Student: What surface does this 81-residue minibinder cover? Its target is a DUF1801 domain-containing protein from Bacteroidota.

The target sequence is: MRPAPITVLEYLDRLPEERQQPMAWIRQLIRKHWPRIKEDMANGFPTYHMGGQALFAVSNQKNHITFYVLPPGLLSVFNQDLRTRNRGKSCVRFRKLHDEDLELIDRMVLYVGTIFALEPQGARKVERV

The starting binder is: DELKKLIRLIEKVSKIVGSDGNSPASKILKKFKSDIESGKKITEETVRSYLRELAKNGVPVEAVRKLLDHASNVFDLRKAQ

The two are predicted to dock like this:
Amino acid sequence: MRPAPITVLEYLDRLPEERQQPMAWIRQLIRKHWPRIKEDMANGFPTYHMGGQALFAVSNQKNHITFYVLPPGLLSVFNQDLRTRNRGKSCVRFRKLHDEDLELIDRMVLYVGTIFALEPQGARKVERV
Amino acid sequence: DELKKLIRLIEKVSKIVGSDGNSPASKILKKFKSDIESGKKITEETVRSYLRELAKNGVPVEAVRKLLDHASNVFDLRKAQ
Repeated sequence: MRPAPITVLEYLDRLPEERQQPMAWIRQLIRKHWPRIKEDMANGFPTYHMGGQALFAVSNQKNHITFYVLPPGLLSVFNQDLRTRNRGKSCVRFRKLHDEDLELIDRMVLYVGTIFALEPQGARKVERV
Repeated sequence: DELKKLIRLIEKVSKIVGSDGNSPASKILKKFKSDIESGKKITEETVRSYLRELAKNGVPVEAVRKLLDHASNVFDLRKAQ
């Protein structure tokens, strides 16, 4: 039994060949918008954090790639775009990534990241009540 | 130079949000520009507060992001990390 991947790059290297490029495209979109975003394997798949909050994650699953918008309620901003898609409350599933799918993910990454970049996190700890 | 670029971006966004200058977003942009031009101390939180108010008042997120990027790169008030 192989040990679990420690880094995102190890995770990507172990993907089936047909999944390596699509998963790399999503990673590139995230890092293009947010070059300093923290990237780790906190949930067992690539996870992206801003100010200590997990914002995005991307998972390879048997039949699809799952893209997560982790903060509660923020994916609902895109409900109209997601009307016909395979989705959960905080994720969208893709069997293949066409250009329009990448454009949708691009808009999600920009929107969610911008909202969190504007939060007053660097000045003080904000208590969650 | 980077300060001039930020002022020019504020003016460009002002044109996008309304030519009459009376919308809430236009008033926020005028105050932000005025603070910058006056030499007032501008903290990181003050910049973020202006940008949050712009987003709340209908400024497209693309424009808000550009303002954030310029402010993060240039001000002795903030060093982006």

Tutor: It covers a largely hydrophobic, mostly helical patch. Binder helix 3 lies against target A117, L118 and P120, while helix 4 meets target H33, W34, L110, Y111, T114 and L118. All structures and outcomes here are computational estimates, not measurements.

Student: The starting binder is our baseline, then. What does the replacement A80D do? Binder A80, in the tail loop, has no consistent target contact.

Tutor: It is predicted to be tolerated, without gain, so the baseline stays. The binder shifts position, and D80 only grazes target R124, probably too lightly for the opposite charges to matter.

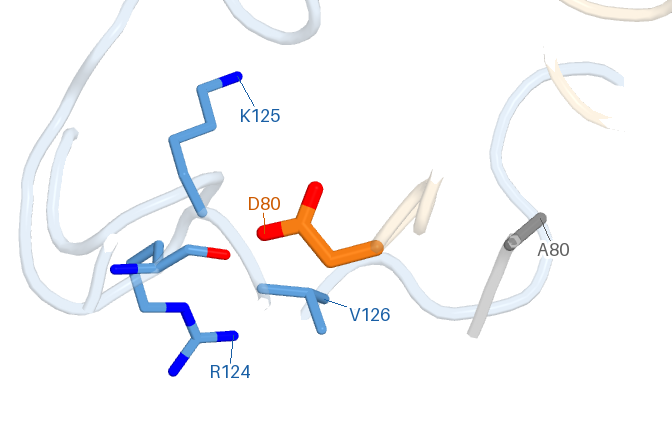
A80D near target R124, with the old side chain gray, the new one orange and target residues blue. Here and below, any dashes link polar atoms that lie close in one sampled model; the text counts only contacts that most of the models share.

Student: What about E44D, R65K and A80D together? Binder E44 and A80 lack steady partners, while R65 in helix 4 hydrogen-bonds to the target's H33 backbone and rests against W34 and L110.

Tutor: This mutant scores above the baseline and takes its place. K65 keeps the arginine's contacts, D44 stays free, and D80 brushes target R36 and A117. As the binder shifts, its R78 hydrogen-bonds to the target's E119 backbone and its K79 meets target R36. The engaged tail may explain the gain, but no single replacement can be credited.

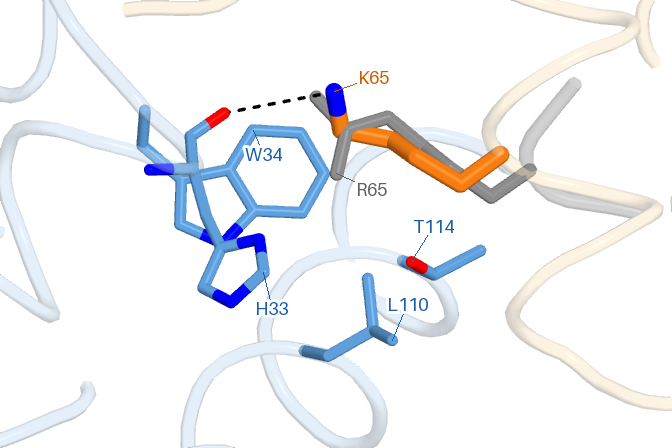
R65K beside target H33, W34 and L110.

Student: And R52K, E62L and R78Q? Binder R52 in helix 3 hydrogen-bonds to the target's L118 backbone and lies against L118 and P120. Binder E62 touches target L110, and R78 has that E119 bond.

Tutor: By the model, this is far less likely to bind, so we keep the baseline. No reliable bound arrangement emerges. Losing two arginines that bond to target backbone could be responsible, though E62L may contribute.

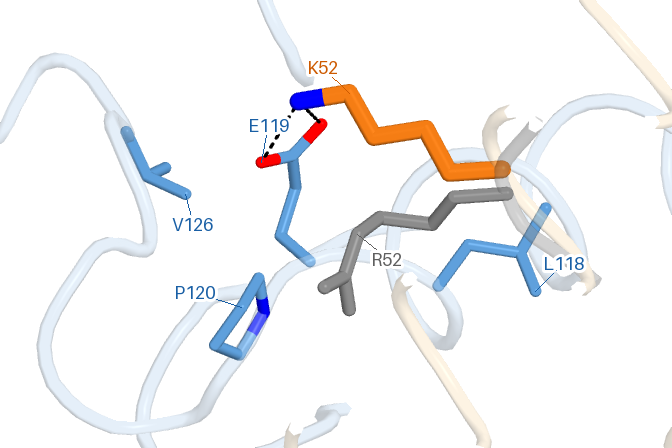
R52K beside target L118, E119 and P120.

Student: How does Q81T fare? The binder's terminal Q81 shares a backbone-to-backbone hydrogen bond with target G51.

Tutor: It scores level with the baseline and isn't kept. T81 rests against target A117, and binder K65 adds contact with target H33, perhaps an even exchange.

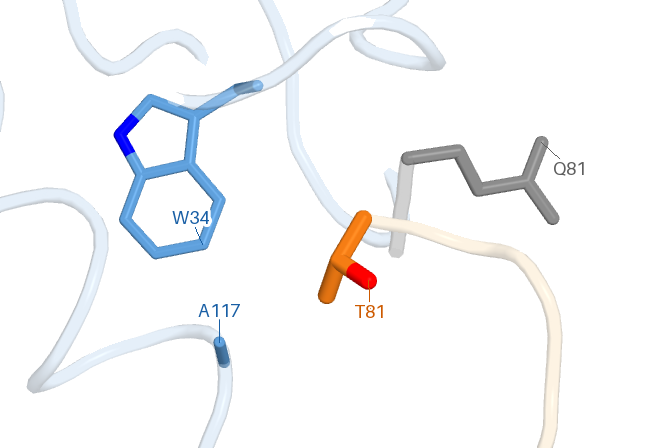
Q81T with target W34 and A117.

Student: Binder R48, in helix 3, hydrogen-bonds to the target's A117 backbone and touches L118. What happens with R48I?

Tutor: It is predicted to be severely damaging and is dropped. The binder can't be placed with confidence. Isoleucine is short, branched and nonpolar, so arginine's reach and polar tip probably matter here.

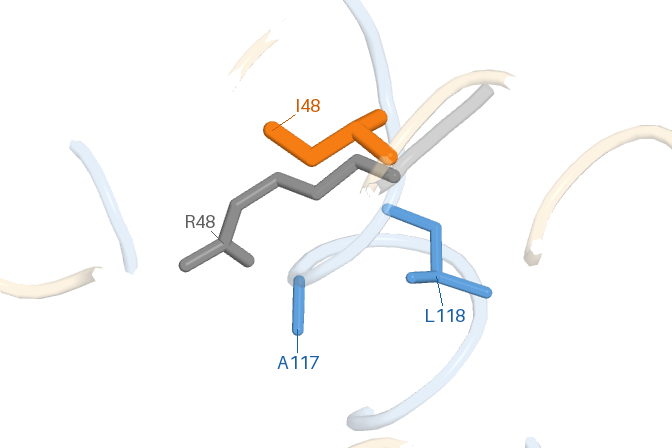
R48I beside target A117 and L118.

Student: What of E62F, where the helix 4 glutamate leans on target L110?

Tutor: The prediction hardly changes, and the baseline stands. F62 only skims L110, while binder Q81 gains a backbone hydrogen bond with target R36. The ring apparently finds little surface to bury.

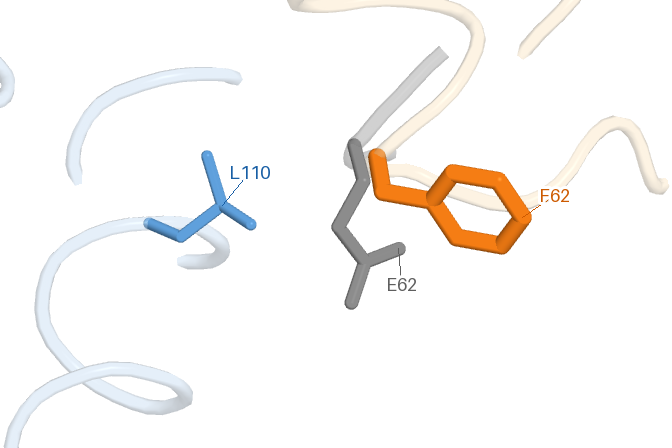
E62F beside target L110.

Student: Suppose we combine R48F, K65F and Q81E. On the target, R48 contacts A117 and L118, K65 contacts H33, W34 and L110, and Q81 bonds to G51.

Tutor: That scores far below the baseline and is discarded, with no dependable placement. Phenylalanine side chains can't donate hydrogen bonds and may fit poorly here, although the three effects can't be separated.

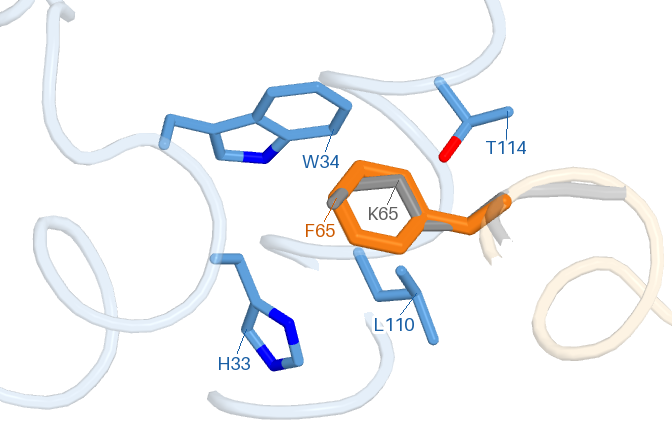
K65F among target H33, W34 and L110.

Student: And R52E alone, at the arginine that holds target L118 and P120?

Tutor: The model finds it much less likely to bind, so R52 stays. No convincing complex forms. Glutamate is shorter, oppositely charged and unable to donate a hydrogen bond to a backbone carbonyl, which suggests this site wants a long donor.

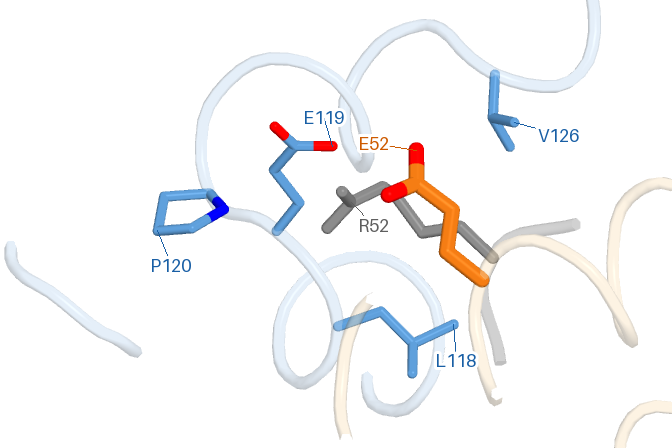
R52E near target L118, E119 and P120.

Student: Binder E45, in helix 3, now only grazes target P120. What does E45H do?

Tutor: It is predicted to be tolerated, leaving the baseline as it is. H45 has no lasting target contact, so that light touch seems dispensable.

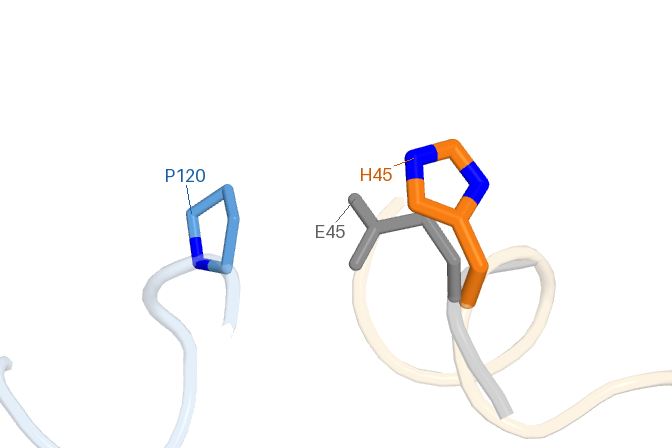
E45H near target P120.

Student: And E45S, putting a small side chain at that same spot?

Tutor: It also scores about even and isn't adopted. Serine finds no steady partner either, consistent with a permissive position at the rim.

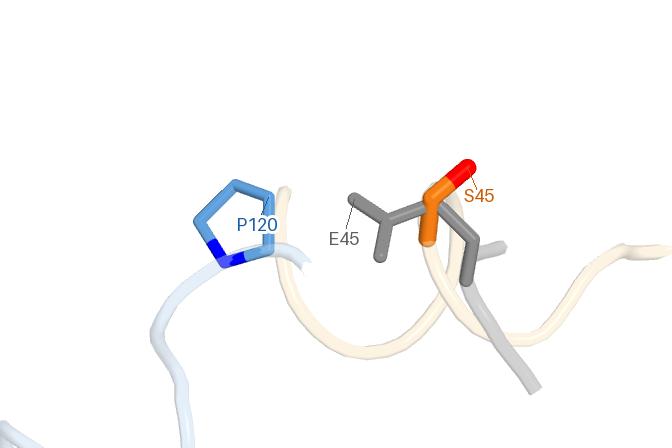
E45S near target P120.

Student: What about R52A, S72E and D80S? Binder R52 holds target L118 and P120, S72 in helix 4 has no steady partner, and D80 brushes target R36 and A117.

Tutor: This mutant is predicted to be damaging and is set aside. Its placement is uncertain. Removing the arginine is a plausible cause, given R52E, though the other replacements may play a part.

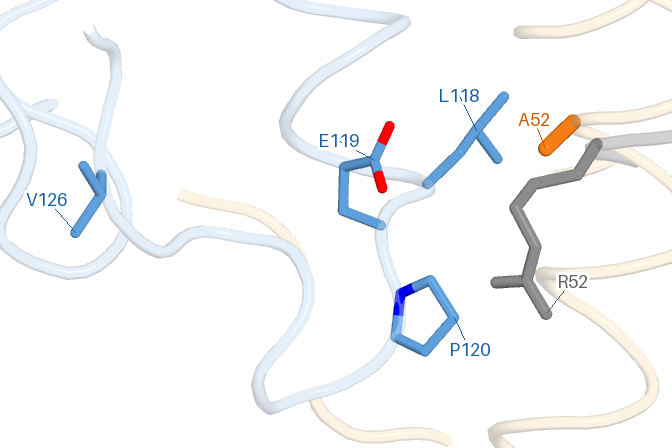
R52A beside target L118, E119 and P120.

Student: Binder A55, in helix 3, makes no regular contact with the target. How does A55L do?

Tutor: It scores far above the baseline and is carried forward. L55 lightly touches target I115 and L118, and binder E45 settles against target P120. Leucine probably extends the hydrophobic interface where alanine falls short, though such light contacts don't fully explain so large a gain.

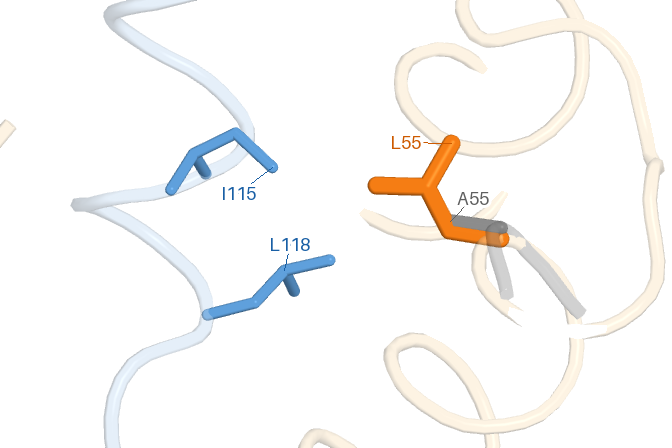
A55L beside target I115 and L118.

Student: Consider E45D, L51A and K65Q. Binder E45 touches target P120, L51 in helix 3 sits on target L118, and K65 holds target H33, W34 and L110.

Tutor: Predicted binding falls sharply, and the baseline is unchanged. There is no trustworthy complex to inspect. Since position 45 accepts other replacements, lost packing from L51 or lost reach from K65 seems the likelier cause.

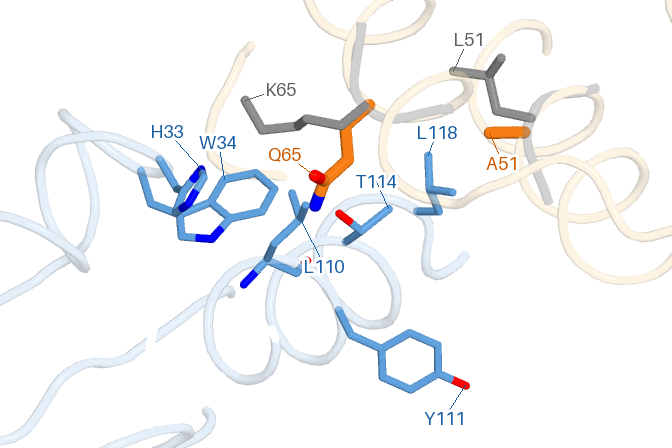
K65Q and L51A with target H33, W34, L110 and L118.

Student: And V61F, V64L and K79E? In binder helix 4, V61 nestles against target L110, Y111 and T114, and V64 skims target T114 and L118. Binder K79 lies against target R36.

Tutor: Together they are predicted to be very damaging, and none is kept. The model can't settle on a bound position. Larger side chains may crowd the target helix where the valines fit, but K79E confounds that reading.

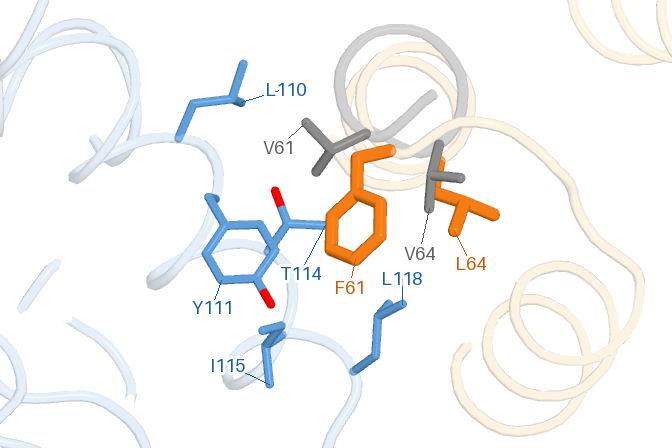
V61F and V64L facing target L110, Y111, T114 and L118.

Student: What about K56Q, S72D and K79I? Of these binder residues, only K79 has a steady partner, target R36.

Tutor: This mutant is more likely to bind, by the model, and becomes the baseline. D72 forms a salt bridge with target R36, I79 brushes target W34, R36, M50 and A117, and Q56 stays free. Binder D80 bonds to R36's backbone, while binder K65 and L68 add packing against target H33 and W34 respectively. Binder R52 loses its L118 packing, and R78 its E119 bond. Charge pairing and a more hydrophobic tail plausibly outweigh those losses.

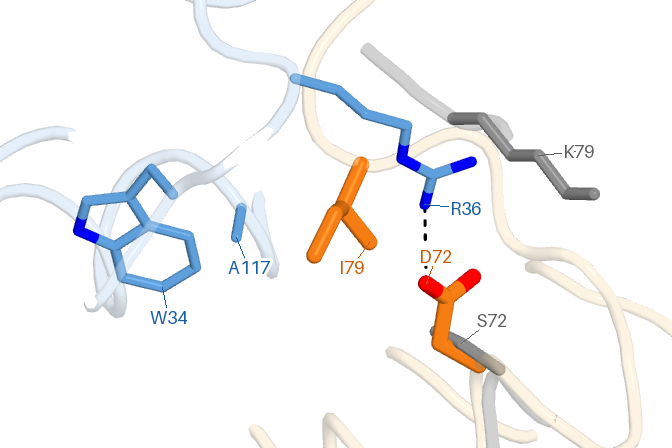
K79I and S72D with target W34, R36 and A117.

Student: How about R48I, D72Y and I79Y? Binder R48 bonds to the target's A117 backbone and touches Q121, while D72 and I79 have the contacts you just described.

Tutor: It scores below the baseline, which we retain. I48 touches target L118, Y72 hydrogen-bonds to target R36, and Y79 spreads over target W34, R36, I37, M50 and A117. However, the salt bridge and the A117 bond disappear, as do D80's bond to R36's backbone and the packing of binder E45 and E62. The added aromatic contact apparently can't compensate.

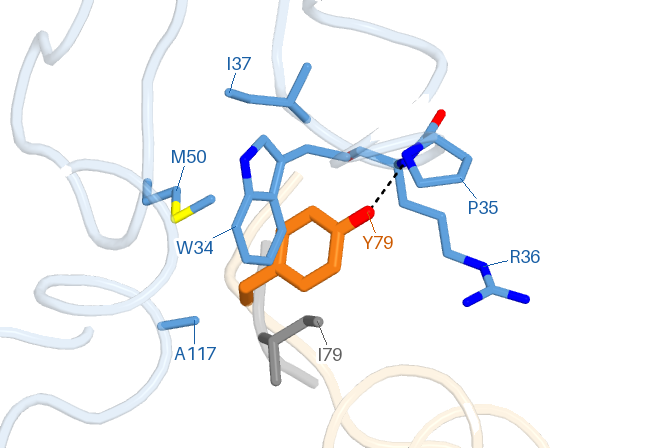
I79Y among target W34, R36, I37, M50 and A117.

Student: Binder D80 lies against target R36, with a salt bridge and a hydrogen bond to its backbone. What does D80Y do?

Tutor: It is predicted to be advantageous and joins the baseline. Y80 lies against target W34, R36 and I37, and its backbone bonds to that of target G51. Binder R78 gains a backbone hydrogen bond to target Q121, and I79 presses on target M50. Burying the ring seems to outweigh losing R48's bond to A117, K65's packing against H33 and L68's against L118.

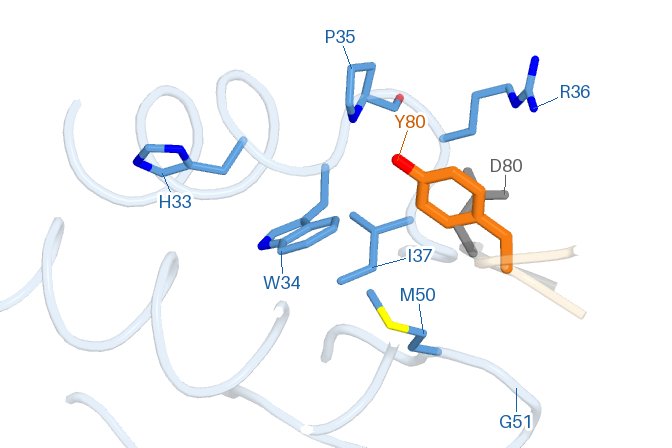
D80Y with target W34, R36, I37 and G51.

Student: And R48I, L51M and Y80V? Binder R48 now touches target L118 and Q121, L51 touches L118, and Y80 sits as you described.

Tutor: That scores far below the baseline and isn't kept. I48 and M51 both touch target L118, but V80 retains only target W34. Binder D76 and Q81 pick up target R36, and K65 regains its H33 packing, while binder E45, R78 and I79 lose target P120, Q121 and W34 respectively. The smaller side chain may loosen the tail, though R48I, damaging alone earlier, could share the blame.

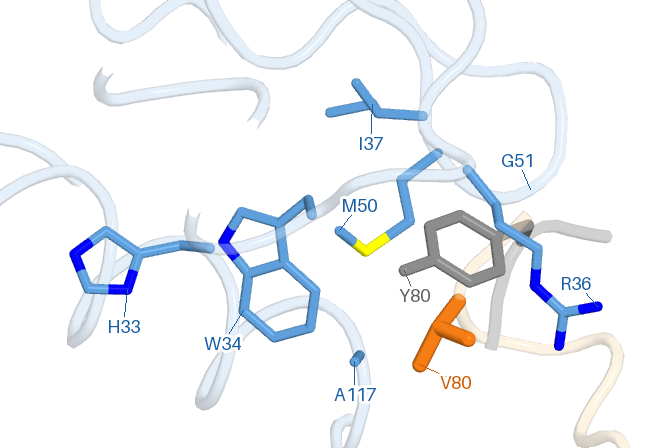
Y80V with target W34, R36, I37 and G51.

Student: Which design comes out best overall?

Tutor: The one carrying E44D, A55L, K56Q, R65K, S72D, K79I and A80Y relative to the start. It scores far above the starting binder, with a confidently predicted interface.

Its sequence is: DELKKLIRLIEKVSKIVGSDGNSPASKILKKFKSDIESGKKITDETVRSYLRELLQNGVPVEAVKKLLDHADNVFDLRIYQ

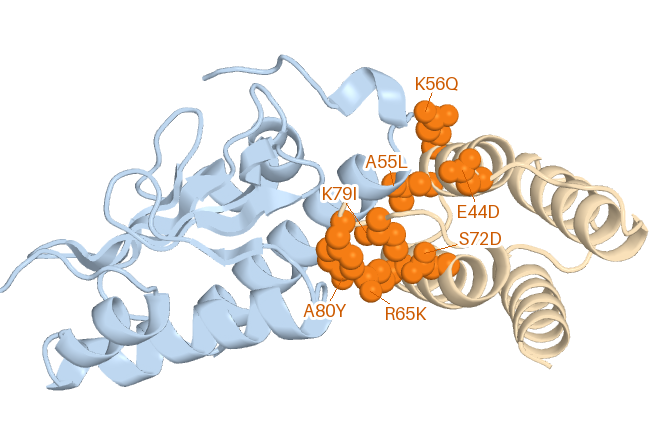
The whole final complex, with the target pale blue, the binder pale orange and side chains that differ from the start as orange spheres.

Student: So what does this target want from a binder?

Tutor: The predictions favor a hydrophobic center of well-fitted side chains: binder L51 on target L118, L55 on I115, V61 against L110, Y111 and T114, and L68 on W34. Around it they favor long, positively charged binder residues, with R52 bonding to the target's L118 backbone, K65 to its H33 backbone, and R48 lying along its L118 and Q121. In the binder's tail, they favor hydrophobic I79 and aromatic Y80 over the target patch formed by W34, R36, I37 and M50. The clearest evidence for gains is at L55 and Y80, each of which helps as a single replacement.

Binder positions 45 and 62 appear to have room for variation. Avoid replacing R48 or R52. On the weaker evidence of combined replacements, also avoid enlarging V61 and V64, shrinking L51 or Y80, or giving up the long basic side chain at position 65.